The target was a glycerophosphodiester phosphodiesterase from Gammaproteobacteria, or possibly one domain of it. Its binding site consisted of a β-strand and the helices and loops around it.

Target sequence: MQMGIGPDYHMLIEETSQPGNIKLTGMVQDAQQNKLVVHPYTVRSDKLPEYTPDVNQLYDALYNKAGVNGLFTDFPDKAVKFLNKE

The starting design, a 65-residue minibinder: DDDSYVPVLVTENHTVILFDRKTKKIRRISFVGKDKTVLSVIVKDDKANVYYEVNGKVYRETLNL

The predicted pose of the binder on its target:
Amino acid sequence: MQMGIGPDYHMLIEETSQPGNIKLTGMVQDAQQNKLVVHPYTVRSDKLPEYTPDVNQLYDALYNKAGVNGLFTDFPDKAVKFLNKE
Amino acid sequence: DDDSYVPVLVTENHTVILFDRKTKKIRRISFVGKDKTVLSVIVKDDKANVYYEVNGKVYRETLNL
């Protein structure tokens, strides 16, 4: 049986991050080394942090840079569109 | 090992979308009862284990992909 965590995604990315320069807190790596899947919440295209000014940058930061196993989003069509274009 | 399915968890209606990054295939898993809250989805060996909550209790539903 595999377990997981569902953190607020702000806990995965350093607040000092800038567009084009995403710095990770290391929480995803720590969780995955302990065999935990990571499903952060909540990606919203209408409420984005300053370090990812468009939602695709946030999906990229979480899916590809941080390497989360999945994520919660209020905009599923945008998430699928992002994943499809990769 | 090579887990190509990526869960997209929809908070609005408690549904699960599995996107296969390798094949671009989409599988939607819908929980029509509004009292089910999806907690996580773990994909392994062509199965999706959907963990959800109903009234404070955790359940698991396993679906073949």
């Amino acid at each position: 049986m595999q377990m997981g965590i569902g953190p607020d995604y702000h806990m995965l990315i350093e607040e000092t991050s800038q567009p084009g320069n995403i710095k990770l807190t290391g929480m995803v790596q720590d969780a995955q080394q302990n065999k935990l899947v990571v499903h952060p919440y909540t990606v919203r295209s209408d409420k984005l942090p300053e370090y990812t000014p468009d939602v695709n940058q946030l999906y990229d930061a979480l899916y590809n840079k941080a390497g989360v196993n999945g994520l919660f989003t209020d905009f599923p069509d945008k998430a699928v569109k992002f994943l499809n274009k990769e | 090992d090579d887990d190509s399915y990526v869960p997209v968890l929809v908070t609005e209606n408690h549904t699960v979308i599995l996107f296969d990054r390798k094949t671009k295939k989409i599988r939607r898993i819908s929980f029509v009862g509004k009292d089910k809250t999806v907690l996580s989805v773990i994909v392994k060996d062509d199965k999706a284990n959907v963990y959800y909550e109903v009234n404070g209790k955790v359940y698991r539903e396993t679906l073949n992909l």

Nothing was measured in a lab: structures and outcomes alike were a model's predictions. At the start, the binder's first strand paired with the target's strand through backbone hydrogen bonds to L71 and T73, while its second strand lay against the target helix carrying V80 and L83. Each candidate was made from the best design so far, called the current lead.

The first candidate carried P7S/I26E/R27K. Binder P7, in the first strand, had rested on target G70 and made backbone hydrogen bonds to Y63 and L71. In the third strand, I26 had packed against target V80, while R27 had no lasting contact. By the model, this candidate was far more likely to bind, and it became the current lead. S7 added hydrogen bonds to target H39 and the backbone of N69, and binder V6 reached target L83. E26 only grazed target V80, and K27 stayed free. Serine has the backbone NH that proline lacks, so it probably extended the strand pairing, although it was not tested alone.

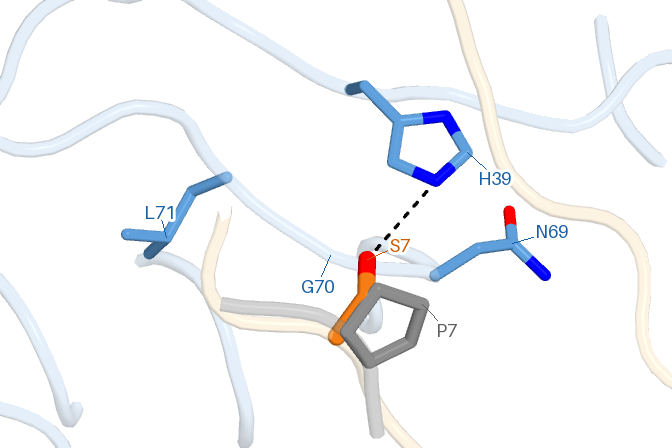
P7S is shown with the old side chain in gray, the new one in orange, and target H39, N69, G70 and L71 in blue. The close-ups each come from a single predicted structure, whose polar contacts are dashed; only those that persist from model to model count as bonds in the text.

Y5D/S7H changed binder Y5, which had brushed target N69, and the serine bonded to target H39. Binding became far less likely in the model. The binder could not be placed with confidence, leaving no contacts to interpret, but histidine may have been too bulky for the serine's place.

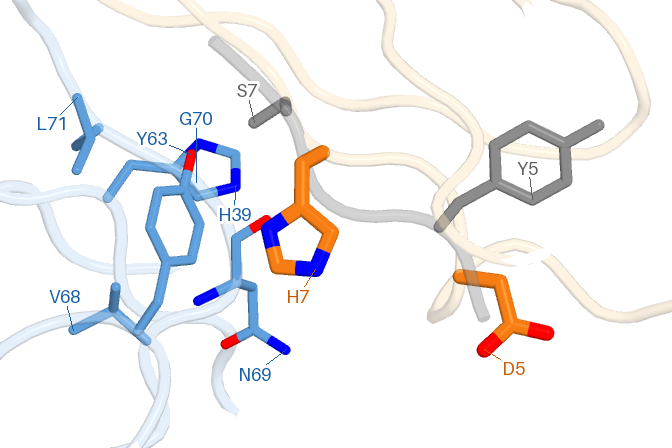
Y5D/S7H is shown with target H39, Y63, N69 and L71.

In V10D/L39R, the first-strand valine had packed against target P76, and the fourth-strand leucine had lightly touched target H39 and F72. The model found this candidate about as likely to bind as the current lead, and it was not kept. D10 still rested on P76 and R39 skimmed H39, suggesting that both positions were exposed enough to tolerate a charge.

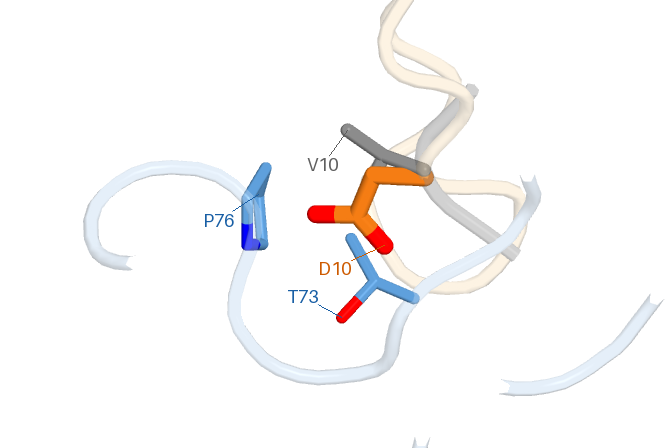
V10D is shown beside target T73 and P76.

L9P/V38K replaced binder L9, which had packed against target H39, L71 and F72 while pairing with the target strand, and V38, which had grazed F72. The candidate was predicted to be far less likely to bind. No reliable pose emerged. Proline cannot donate a backbone hydrogen bond, so it plausibly broke the pairing at its center.

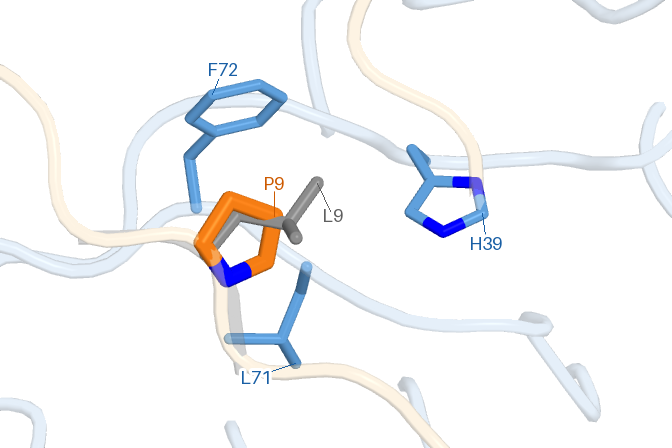
L9P is shown with target H39, L71 and F72.

Next came S7F/V10L/F19M. S7 had bonded to target H39, V10 had touched P76, and F19, in the second strand, had covered target V80, L83 and N84. The modelled likelihood of binding fell sharply. F7 packed against H39 without the hydrogen bond, L10 stayed on P76, and M19 reached only L83. Binder L9 also lost its packing on target H39 and L71, and V6 lost L83. Crowding along the strand and thinner coverage of the helix could both have contributed.

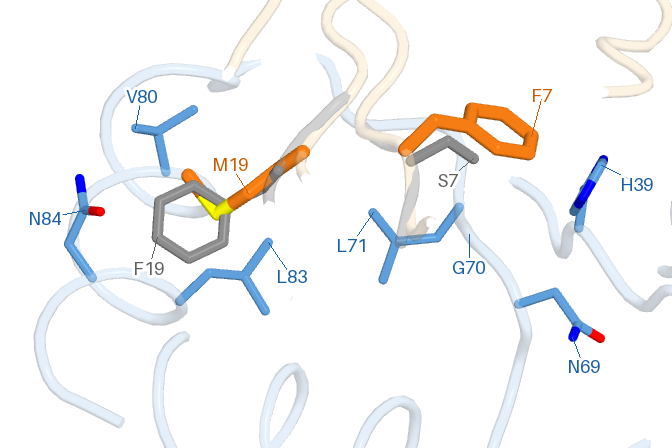
S7F and F19M are shown with target H39, G70, V80, L83 and N84.

S7F/T11Y put aromatic rings in place of small residues that had hydrogen-bonded to target H39 and D74, respectively. By the model, it was far less likely to bind. F7 merely rested on target G70 and Y11 on D74, while binder L9 lost its packing on H39 and its backbone bond to L71. The rings seemed to pry the paired strands apart.

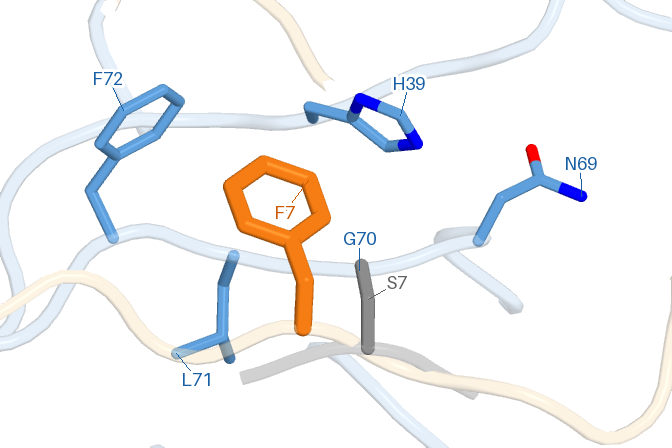
S7F is shown with target H39, N69, G70, L71 and F72.

I17L/R21K altered second-strand I17, which had packed against target V80, and loop residue R21, which had a hydrogen bond to target N64 and a salt bridge with E86. The model judged it less likely to bind. L17 hardly reached V80, and K21 kept N64 but lost E86. Although both swaps preserved chemical class, isoleucine's shape or arginine's reach apparently mattered.

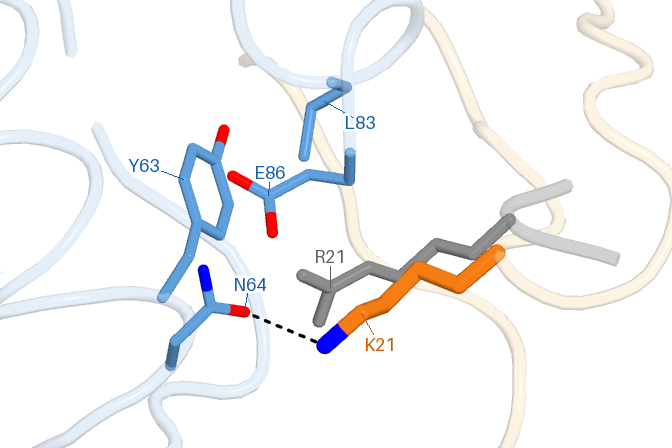
R21K is shown with target Y63, N64, L83 and E86.

V10D/E12R changed the valine on target P76 and a loop glutamate with no steady partner. This candidate was more likely to bind, by the model, and became the current lead. D10 remained on P76, while R12 lay against target D74 and formed a salt bridge with it. Since V10D had appeared in a neutral candidate, the charge reversal beside D74 was the likelier cause, though it was not isolated.

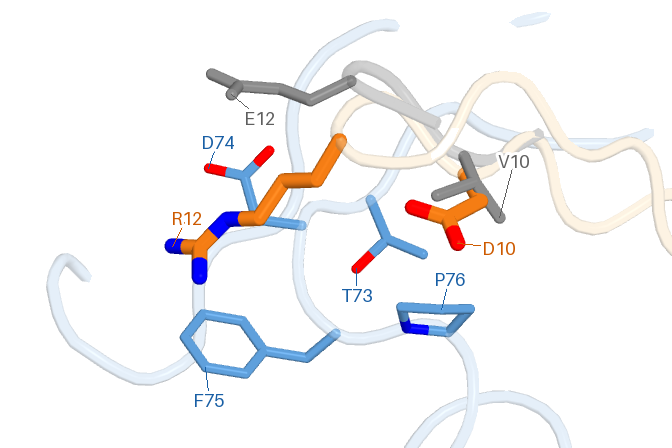
V10D/E12R is shown with target T73, D74, F75 and P76.

S7L/L9Q exchanged the serine bonded to target H39 and the leucine nestled against H39, L71 and F72. Predicted binding became much less likely. The backbone pairing survived, but L7 could only pack against H39, Q9 packed only against F72, and binder I42 lost target V37. Pairing alone was apparently insufficient without suitable side chains.

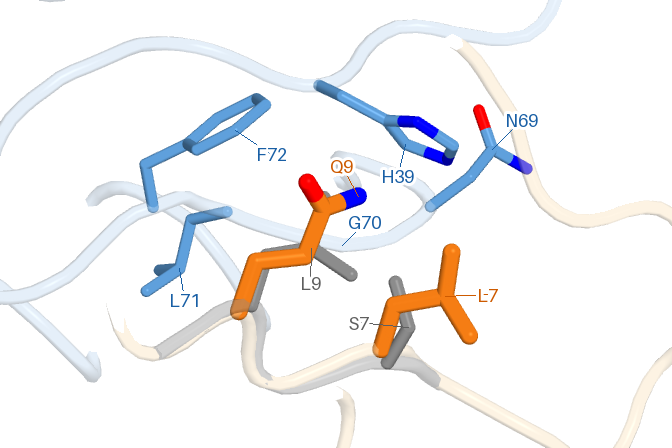
S7L/L9Q is shown with target H39, N69, L71 and F72.

In V8S/T11H/V38M, V8 had packed against target P76 and A79, T11 had touched F72 and hydrogen-bonded to T73 and D74, and V38 had grazed F72. The model rated the result far less likely to bind. S8 lost A79 and H11 lost the hydrogen bonds, although M38 now packed against F72. Binder L9 and R12 also shed packing, and D10 came close to the like-charged target D74. This end of the strand had probably shifted out of place.

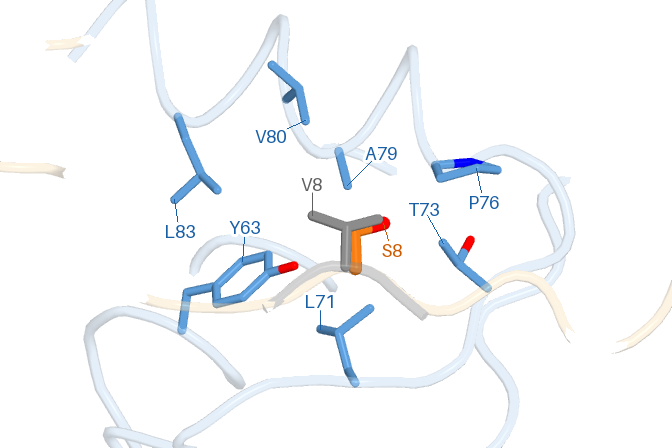
V8S is shown with target T73, P76, A79 and V80.

V6F/S40A changed first-strand V6, which had sat against target Y63, N69 and L83, and fourth-strand S40, which had brushed target V37 and H39. It came out far less likely to bind in the model. A40 still brushed H39, and F6 spread onto target V68, G70 and L71. However, binder S7 lost its hydrogen bonds to H39 and Y63, and R21 lost its bond to N64. The ring may have gained packing by displacing its neighbors.

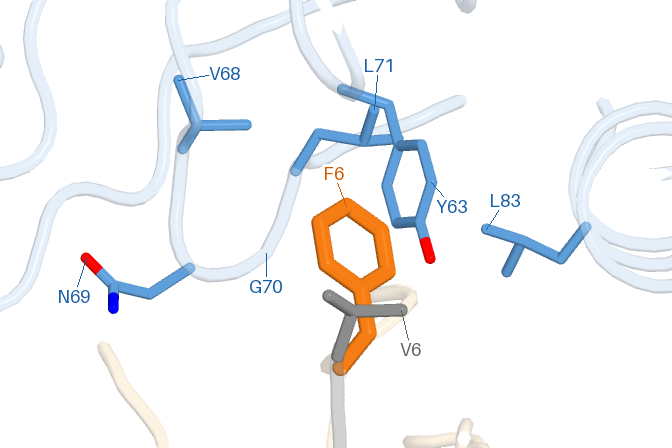
V6F is shown with target Y63, V68, N69, G70, L71 and L83.

L39R/S40T replaced fourth-strand neighbors that had only skimmed the target, L39 at H39 and F72, and S40 at V37 and H39. The model found it more likely to bind, making it the current lead. T40 hydrogen-bonded to target H39 in place of the backbone of binder V41, while R39 just grazed F72. Threonine favors strands and may have held its hydroxyl in a better position. L39R had appeared in a neutral candidate, which pointed toward S40T without proving it.

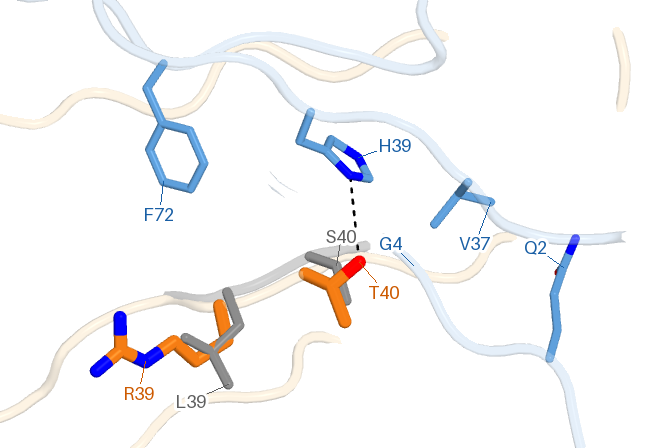
L39R/S40T is shown with target Q2, V37, H39 and F72.

V6L/V58R lengthened the valine lying against target Y63, N69 and L83 and changed a sixth-strand residue with no regular contact. By the model, binding was less likely. L6 kept the same partners and R58 gained none, while binder K24 moved a hydrogen bond from the backbone of target L83 to that of N84. These contacts did not clearly explain the decline.

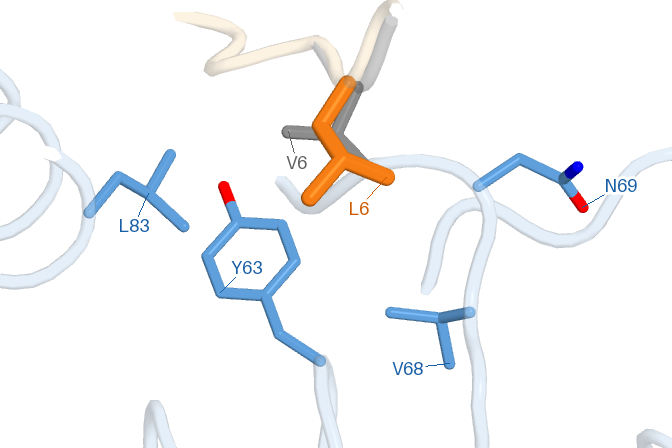
V6L is shown with target Y63, V68, N69 and L83.

L9F/R39M altered the leucine packed against target H39, L71 and F72 and the arginine at the edge of F72. This candidate was predicted to be far less likely to bind. F9 and M39 retained those contacts, but binder S7 lost its hydrogen bond to target H39. The larger ring may have nudged that histidine away from the serine.

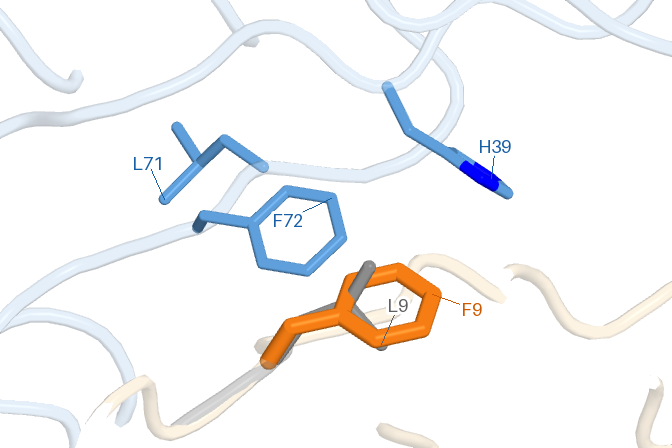
L9F is shown with target H39, L71 and F72.

V6L/T62I changed the valine on target Y63, N69 and L83 together with T62, a sixth-strand residue without a steady target partner. Its modelled chance of binding was far lower. L6 matched valine's contacts and I62 made none, but binder T11 lost a hydrogen bond to the backbone of target T73, and F19 lost V80. Binder K24 gained a bond to target N84. A subtle shift of the whole binder could have been responsible.

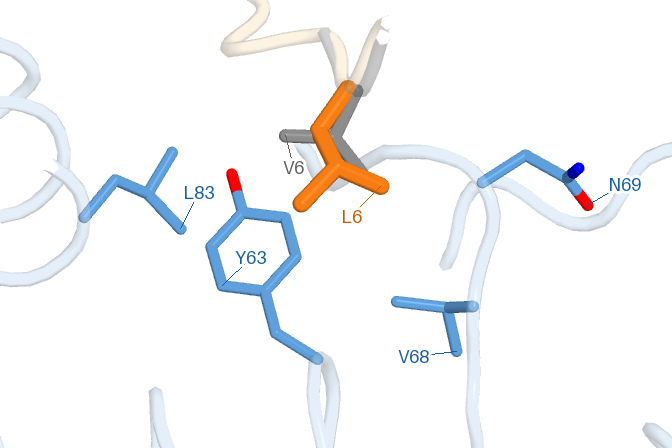
V6L is shown among target Y63, V68, N69 and L83.

In V6L/T37I, the valine on target Y63, N69 and L83 was mutated alongside fourth-strand T37, which had no lasting contact. The model considered it less likely to bind. Neither position changed partners, and binder K24 again traded target L83 for N84, so the contacts offered little explanation.

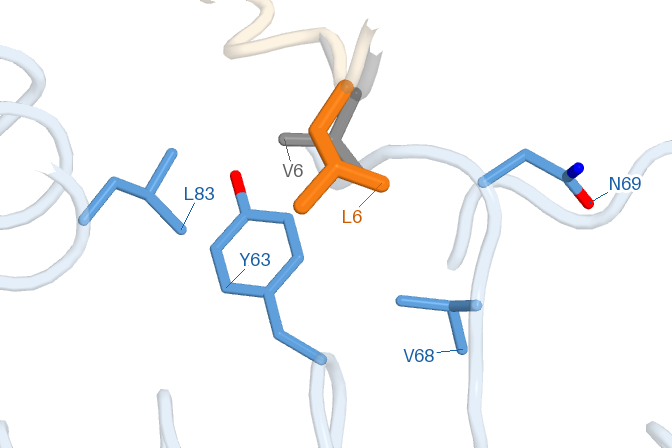
V6L is shown beside target Y63, V68, N69 and L83.

V6L/L63F combined the same mutation beside target Y63, N69 and L83 with one at binder L63, a sixth-strand residue that had made no stable contact. Binding was less likely, by the model. L6 kept its partners and F63 found none, while binder F19 lost target V80 and K24 bonded to target N84. Every candidate containing V6L had fallen behind, suggesting that leucine fitted less well than the compact, β-branched valine, although it was never tested alone.

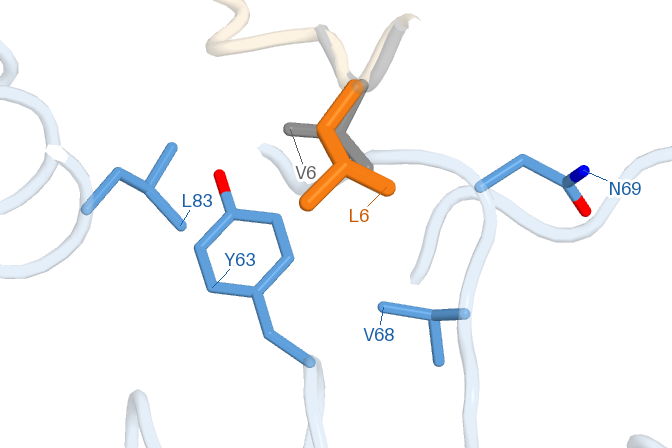
V6L is shown near target Y63, V68, N69 and L83.

The best design overall was the one produced by L39R/S40T, which carried P7S/V10D/E12R/I26E/R27K/L39R/S40T relative to the start. By the model, it was far more likely to bind than the starting design, and its interface was predicted with confidence.

Final sequence: DDDSYVSVLDTRNHTVILFDRKTKKEKRISFVGKDKTVRTVIVKDDKANVYYEVNGKVYRETLNL

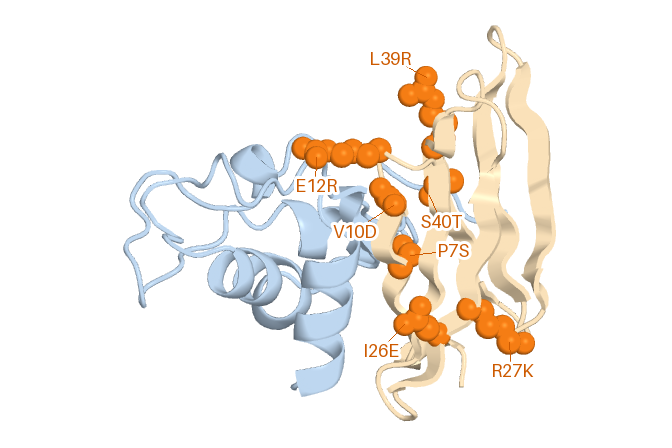
The final complex is shown with the target in pale blue, the binder in pale orange, and side chains that differ from the start as orange spheres.

The predictions favored a binder strand paired with the target backbone at N69, L71 and T73, bearing closely fitted side chains. That meant compact valines at binder positions 6 and 8, a serine at 7 to hydrogen-bond with target H39, a leucine at 9 against H39, L71 and F72, and a threonine at 11 bonding to T73 and D74. Around this strand, they favored hydrophobic I17 and F19 on the target helix, arginines at 12 and 21 facing target D74 and E86, and a threonine at 40 reaching target H39. Binder positions 10 and 39 tolerated charge. Although mutations always came in groups, the predictions argued against proline within the paired strand, larger side chains at 6, 7, 9 or 11, and polar ones at 8 or 9. Added packing repeatedly failed to make up for lost hydrogen bonds.